# Designing a minibinder for an NADPH-dependent FMN reductase-like protein

The target is an NADPH-dependent FMN reductase-like domain-containing protein from a Gammaproteobacteria bacterium.

Target sequence: MQVCSWFDRRRTVPSFLCFCGSARAASFNQLTLDVLTDAVQATGAEVTRISLRDVGAPLYDGDLEAEQGQPDGIKRLRRAIEAHNGLLIGCPEYNGYITPLLLNTLNWATRSESATPDLAPFRNKLVVISSTSPGSLGGMRASRELHNFMTGTGALVLPQVFSIPRALDAFDDDGNLTDDRALGQAEVIAARLVDMASRLA

Starting binder, the first lead: GDEEFERIRRAFAAVAEEYGDLDDDDIESMARAVYKRARRRGLDIEEVAELGAQALEQYFENGGDQAPLERFRAFLRNSRRR

The two are predicted to dock like this:
């Protein structure tokens, strides 16, 4: 009987799946998510970036699901969620709430291929939310709603939202965040996220 | 100058006052960022103020869709008008 498996355990780097509820290139919310994502990568963690446009889920409808089954993009998304230690989610605000694209995609992702509820991909999944707006709230209304949604799926949502106020002032012409305090916050959040992921692995 | 900055600030303030979602410090920060960029690119301040106010109004009217503000930022960055 070999005992060396206890001491030879391979440690993998933590991995995170990143997507923004805005599909527009260089949107303020994508720029904000990129700051957080870059901070996570700087720790040595792996990051997979996807576009919800490429997931391509139609509006959820129970009759559509019964007739056509789970969309292929949702099957891929669910497998990606399962394969990563955590999620970095950019949360645009629309009427104080989560955007239709993000909400619809996440709702589909709570469904199994057998057209039943299945939250297993989300259970104990680490989640960090980013947001921004032109004012001082920085997207806090919508990010609070997304926090509630993700907690309801069984995810472990970090209480710190990476929120960037005053988006028109926050980013220089190259799309770089210029506020050193905000950059420091991204580093702190990234370090906590990676530490938690390592402990849960 | 002070008059050019104030023109931009007042344009944003007029829109924000109608909708009530941005405070004076938010407007000051926005106007300063826009003015610095417009000045650096040599843009017509009156046009910048008008386009900026229009973008902010569209942001509010479209439920907080940031696309109009993103397009306005792209205009300022690309210096398409001098």
């Amino acid at each position: 009987m070999q005992v060396c498996s206890w001491f030879d355990r391979r440690r993998t780097v933590p991995s995170f799946l990143c997507f923004c509820g805005s599909a527009r290139a260089a949107s303020f919310n994508q720029l904000t998510l990129d700051v957080l994502t870059d901070a996570v990568q700087a720790t040595g963690a792996e990051v997979t970036r996807i576009s919800l446009r490429d997931v391509g889920a139609p509006l959820y409808d129970g009759d559509l699901e019964a007739e056509q089954g789970q969309p292929d993009g949702i099957k891929r998304l669910r497998r990606a969620i399962e394969a990563h230690n955590g999620l970095l989610i950019g949360c645009p605000e629309y009427n104080g709430y989560i955007t239709p694209l993000l909400l619809n995609t996440l709702n589909w992702a709570t469904r199994s291929e057998s057209a039943t509820p299945d939250l297993a991909p989300f259970r104990n999944k680490l989640v960090v939310i980013s947001s921004t707006s032109p004012g001082s709230l920085g997207g806090m209304r919508a990010s609070r709603e997304l926090h509630n949604f993700m907690t309801g799926t069984g995810a472990l949502v970090l209480p710190q939202v990476f929120s960037i106020p005053r988006a028109l002032d926050a980013f220089d012409d190259d799309g770089n965040l210029t506020d050193d305090r905000a950059l420091g916050q991204a580093e702190v959040i990234a370090a906590r996220l990676v530490d938690m992921a390592s402990r849960l692995a | 100058g002070d008059e050019e900055f104030e023109r931009i600030r007042r344009a944003f303030a007029a829109v924000a006052e109608e909708y009530g979602d941005l405070d004076d410090d938010d407007i000051e920060s926005m106007a300063r960022a826009v003015y610095k960029r417009a000045r650096r690119r040599g843009l017509d301040i009156e046009e910048v103020a008008e386009l900026g106010a229009q973008a902010l109004e569209q942001y509010f009217e479209n439920g907080g869709d940031q696309a109009p503000l993103e397009r306005f930022r792209a205009f300022l960055r690309n210096s398409r008008r001098r």

All structures and binding outcomes here are computed predictions, and none has been measured.

1. Binder Y59 rests on target P134, and binder R77 on target D173. Does Y59→N + R77→H bind more tightly than the current lead? Prediction: no, less tightly. H77 adds a hydrogen bond to the D173 backbone, but N59 only grazes P134. Losing the aromatic ring against proline may be the cost.

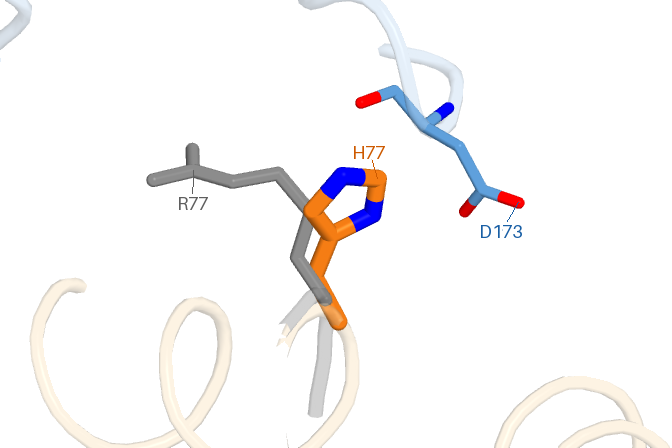
R77→H beside target D173, with the old side chain gray, the new one orange and target residues blue. Each close-up shows one of several predicted models, with close polar atoms joined by dashes; some don't hold up in repeat predictions, and the text doesn't count them.

2. Binder A33 lies against target D169. Binder E70 forms a salt bridge with target R24, contacts S27 and F28, and hydrogen-bonds to the F28 backbone. Does A33→V + E70→D weaken or strengthen the association? Prediction: it weakens it greatly. No reliable bound arrangement emerges. Valine may crowd D169, or the shorter aspartate may fall short of its partners.

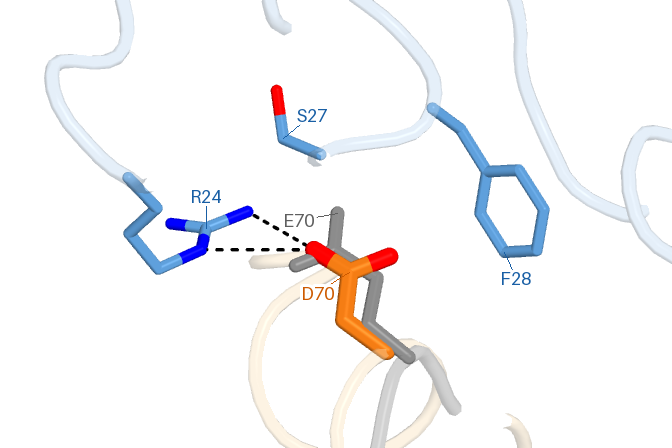
E70→D with target R24, S27 and F28.

3. Binder M30 contacts target L168, binder G64 grazes target E93, and binder D65 pairs with target R24 while resting on Y94. Is M30→W + G64→T + D65→V likely to harm binding? Prediction: yes, severely. The candidate cannot be placed with confidence. Added bulk, a stiffer loop and the missing charge opposite R24 are all plausible causes.

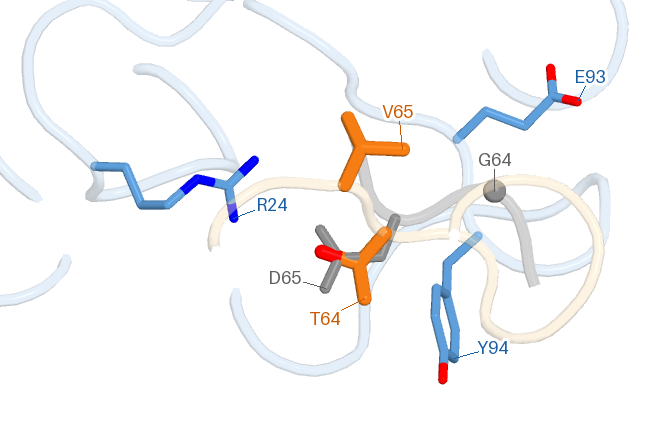
D65→V and G64→T, overlaid on the earlier design's pose, with target R24, E93 and Y94.

4. Binder D23 brushes target R166, and binder S29 hydrogen-bonds to target D169. Binder R37 pairs with target D173 and bonds to the backbones of L168 and F171. Does D23→W + S29→Q + R37→S show enhanced affinity over the current lead? Prediction: no, diminished. Its placement is uncertain. Serine has neither arginine's reach nor its charge, making position 37 a reasonable suspect.

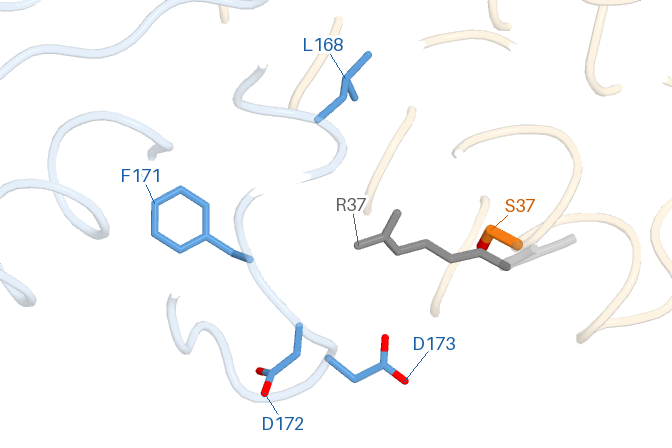
R37→S with target L168, F171, D172 and D173.

5. Binder D26 contacts target G135, bonds to the S136 backbone and pairs with R166. Binder D65 engages target R24 and Y94, while binder R73 touches target F28 and bonds to the D172 backbone. Does D26→E + D65→M + R73→V give the target a stronger partner? Prediction: no, a weaker one. E26 gains a bond to S136, M65 stays on Y94, and V73 meets L168. The salt bridges from positions 26 and 65 both vanish, which probably outweighs the gains.

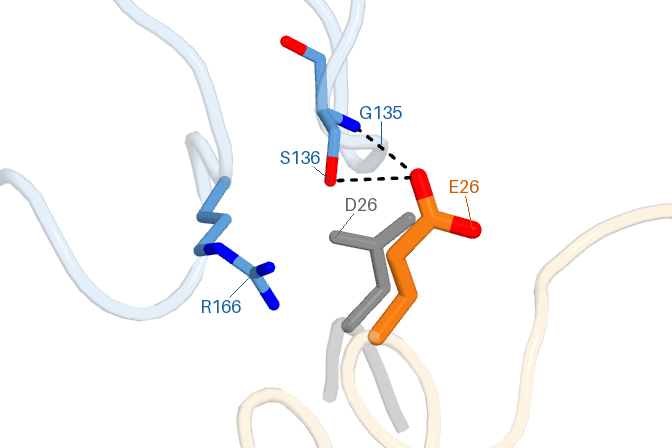
D26→E with target G135, S136 and R166.

6. Binder D26 and D65 pair with target R166 and R24, respectively. Binder Q66 rests on target F28 and hydrogen-bonds to N29 and the T132 backbone. Does D26→E + D65→E + Q66→N bind more tightly than the current lead? Prediction: no, far less tightly. No dependable complex is modelled. Each replacement keeps its functional group but changes length by one carbon, suggesting that reach matters at one or more of these sites.

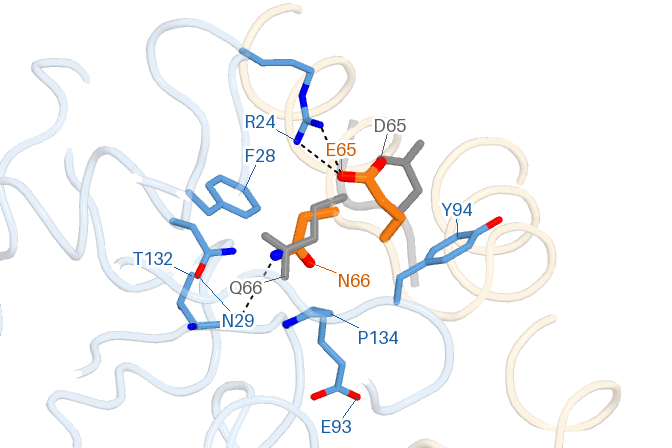
Q66→N and D65→E amid target R24, F28, N29, Y94 and T132.

7. Binder Y59 contacts target P134, and binder A67 contacts target R24. Does Y59→N + A67→E weaken or strengthen the association? Prediction: it weakens it. E67 touches R24 without forming a salt bridge, and N59 again scarcely reaches P134. Both candidates with N59 fare worse, which suggests the ring is useful, though neither tests it alone.

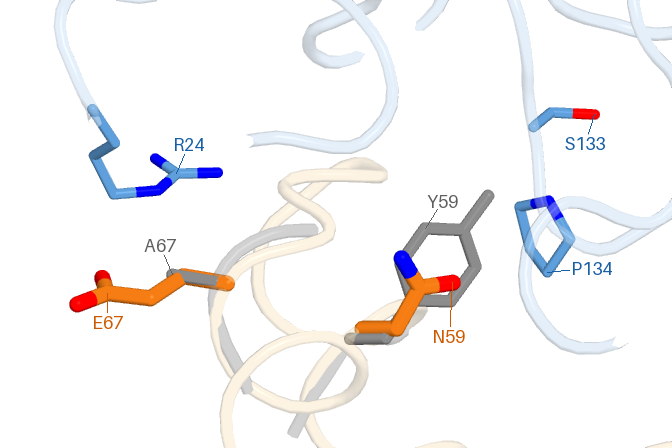
A67→E and Y59→N with target R24, S133 and P134.

8. Binder A33 sits against target D169, and the backbone of binder G63 hydrogen-bonds to that of target N95. Is A33→H + G63→T likely to harm binding? Prediction: yes, severely. The model finds no trustworthy placement. As with valine earlier, position 33 may lack room for a larger side chain, although branched threonine could also distort the loop.

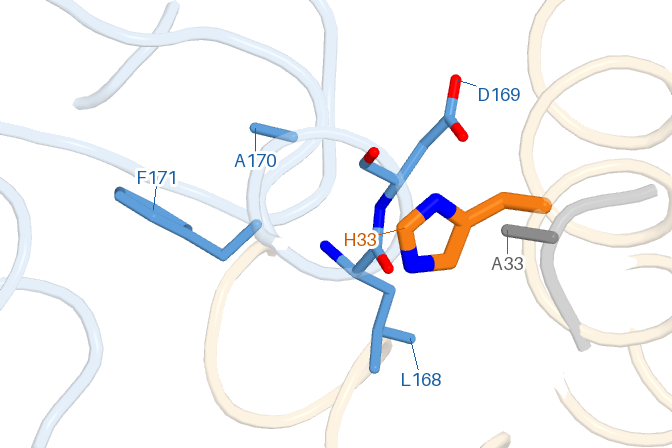
A33→H, overlaid on the earlier design's pose, with target L168, D169, A170 and F171.

9. Binder D21, in a loop, has no lasting target contact, and binder D25, in helix 2, just brushes target R166. Does D21→E + D25→E show enhanced affinity over the current lead? Prediction: yes, enhanced. E21 forms a salt bridge with target R141, and E25 forms one with R166. The extra carbon probably brings each charge within reach. Binder Q66 also gains contact with target S133 and P134 and loses its bond to N29, but so it does in candidates 1 and 7. Both replacements enter the current lead.

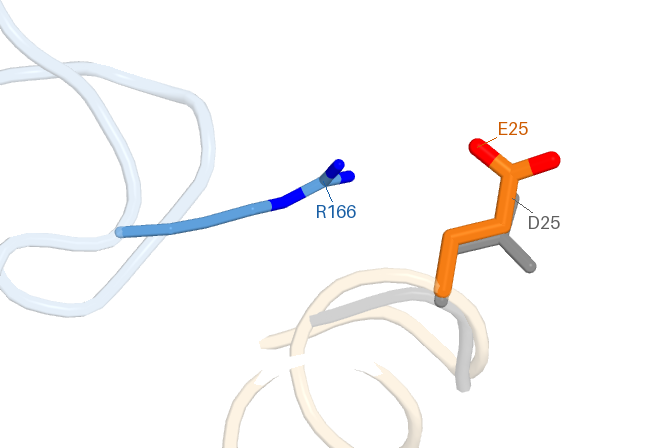
D25→E beside target R166.

10. Binder E21 now pairs with target R141, binder R37 holds target D173 and the nearby backbone, and binder G64 grazes target E93. Does E21→D + R37→M + G64→N give the target a stronger partner? Prediction: no, a weaker one. D21 hardly reaches R141, M37 makes no steady contact, and N64 only skims E93 and R141. Losing two salt bridges and R37's hydrogen bonds likely explains the decline.

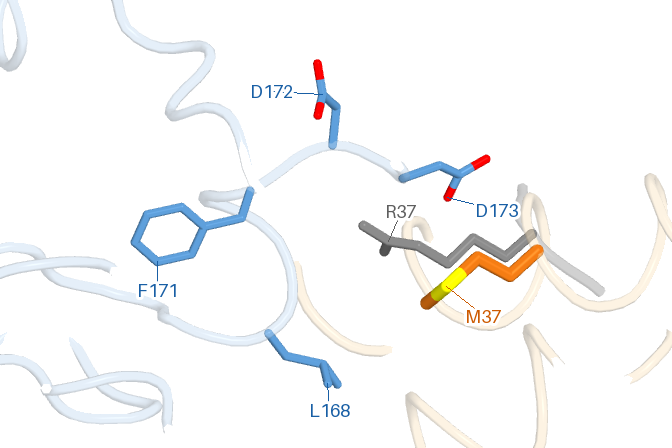
R37→M with target L168, F171, D172 and D173.

11. Binder K36 has no steady target contact, and binder R77 rests on target D173. Does K36→R + R77→K bind more tightly than the current lead? Prediction: yes, more tightly. R36 lightly touches target D169, while K77 keeps the D173 contact and adds a bond to its backbone. Both retain positive charge near an acidic patch. H77 made the same bond in a poorer candidate, so that bond is no guarantee of improvement. Both replacements are carried forward.

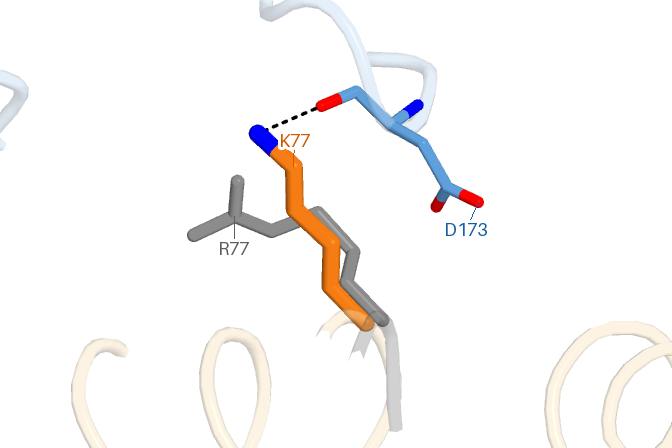
R77→K beside target D173.

12. Binder Y19 and Q54 make no lasting target contacts, while binder R73 touches target F28 and bonds to the D172 backbone. Does Y19→H + Q54→E + R73→M weaken or strengthen the association? Prediction: it strengthens it. M73 and binder L69 now contact target L168, and binder R32 pairs with target D169, although binder R37 loses its bond to the L168 backbone. Nonpolar packing around L168 may help, but V73 brought similar packing to candidate 5, which fared worse. H19 and E54 make no steady contact, leaving their roles unexplained. All three join the current lead.

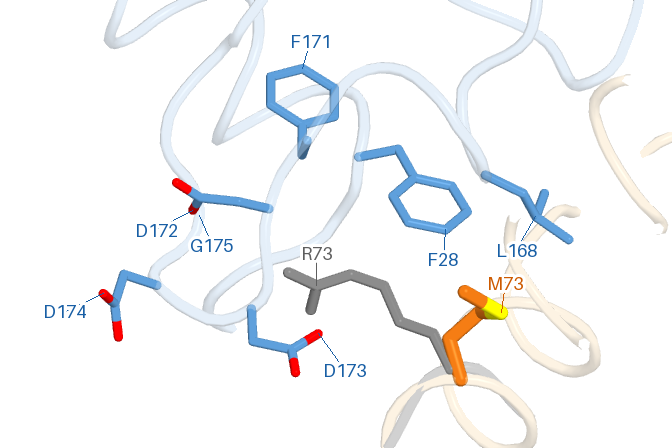
R73→M with target F28, L168 and the stretch from F171 to G175.

13. Binder R37 engages target F171 and D173, binder L69 contacts target P134 and L168, and binder E70 engages target R24, S27 and F28. Is R37→F + L69→Y + E70→Y likely to harm binding? Prediction: yes, severely. No convincing bound arrangement appears. The aromatic rings cannot reproduce the two salt bridges and may also crowd the interface.

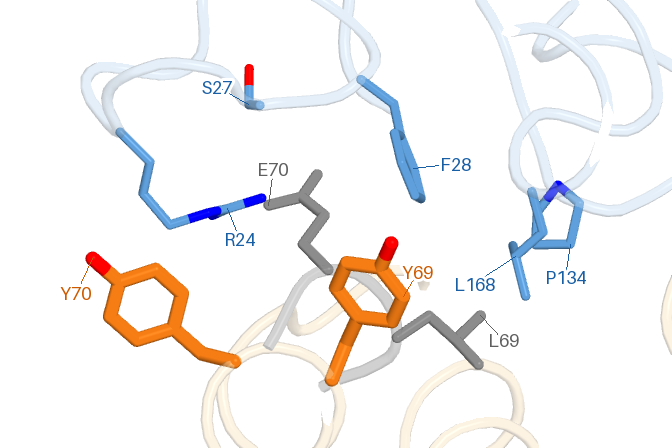
L69→Y and E70→Y, overlaid on the earlier design's pose, with target R24, S27, F28, P134 and L168.

14. Binder G63 bonds to target N95, backbone to backbone. Binder Q66 contacts target F28, S133 and P134 and bonds to the T132 backbone. Does G63→N + Q66→S show enhanced affinity over the current lead? Prediction: no, diminished. N63 keeps the backbone bond and adds contact with target Y94 and N95, but S66 retains only F28. Serine is probably too short to replace glutamine here.

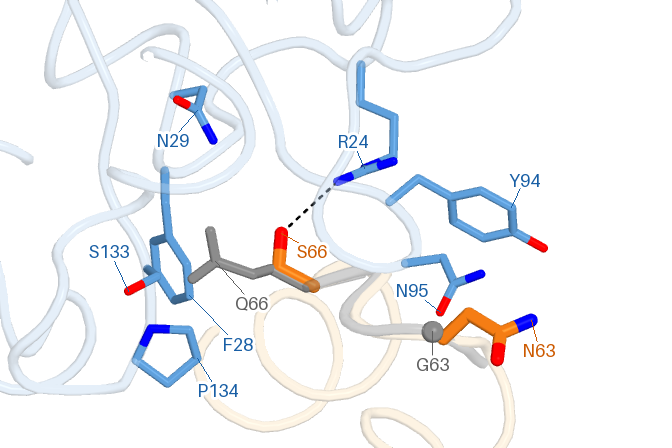
Q66→S and G63→N with target F28, Y94, N95, S133 and P134.

15. Binder L22 grazes target P134 and G135, binder R37 holds target F171 and D173, and binder Q66 bonds to target T132 amid its packing contacts. Does L22→D + R37→H + Q66→L give the target a stronger partner? Prediction: no, a much weaker one. D22 has no steady contact, H37 only brushes L168 and D173, and L66 touches F28 and P134 without the hydrogen bond. Binder E21, E25 and D26 also lose their salt bridges, perhaps because D22 unsettles the neighboring loop.

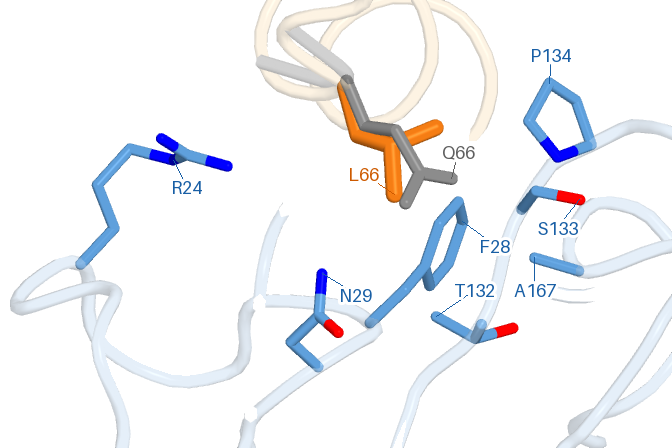
Q66→L with target F28, T132, S133 and P134.

Candidate 12 is the best design overall, predicted to bind far better than the start and modelled with a confident interface. It carries Y19→H + D21→E + D25→E + K36→R + Q54→E + R73→M + R77→K.

Final sequence: GDEEFERIRRAFAAVAEEHGELDDEDIESMARAVYRRARRRGLDIEEVAELGAEALEQYFENGGDQAPLERFMAFLKNSRRR

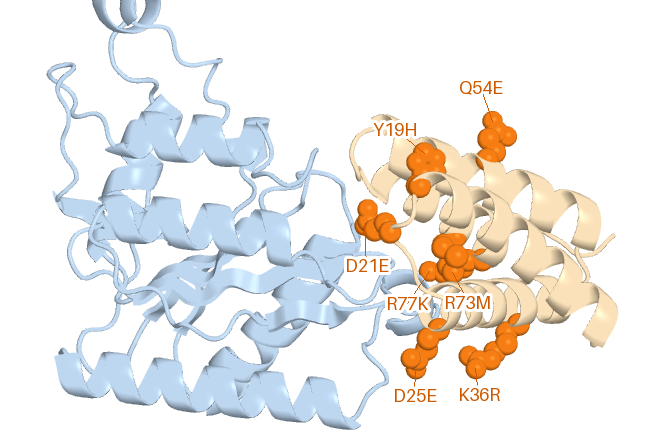
The final complex, with the target pale blue, the binder pale orange and side chains that differ from the start as orange spheres.

The predictions favor a binder that matches the target's charged patches at the right distance. Target R141 is met by binder E21, target R166 by binder E25 and D26, and target R24 by binder D65 and E70. In the final model, binder R32 and R36 pair with target D169, binder R37 and R40 pair with target D173, and binder K77 bonds to the D173 backbone.

They also favor nonpolar binder side chains on target L168 (M30, L69 and M73) and P134 (Y59 and L69), a small residue at binder position 33, and glutamine at 66, long and polar enough to reach the target's T132 backbone. Since replacements always came in groups, these preferences are inferences. The patterns to avoid are removing R37, enlarging A33, shrinking Y59, and changing the length or chemistry of D26, D65, Q66 or E70.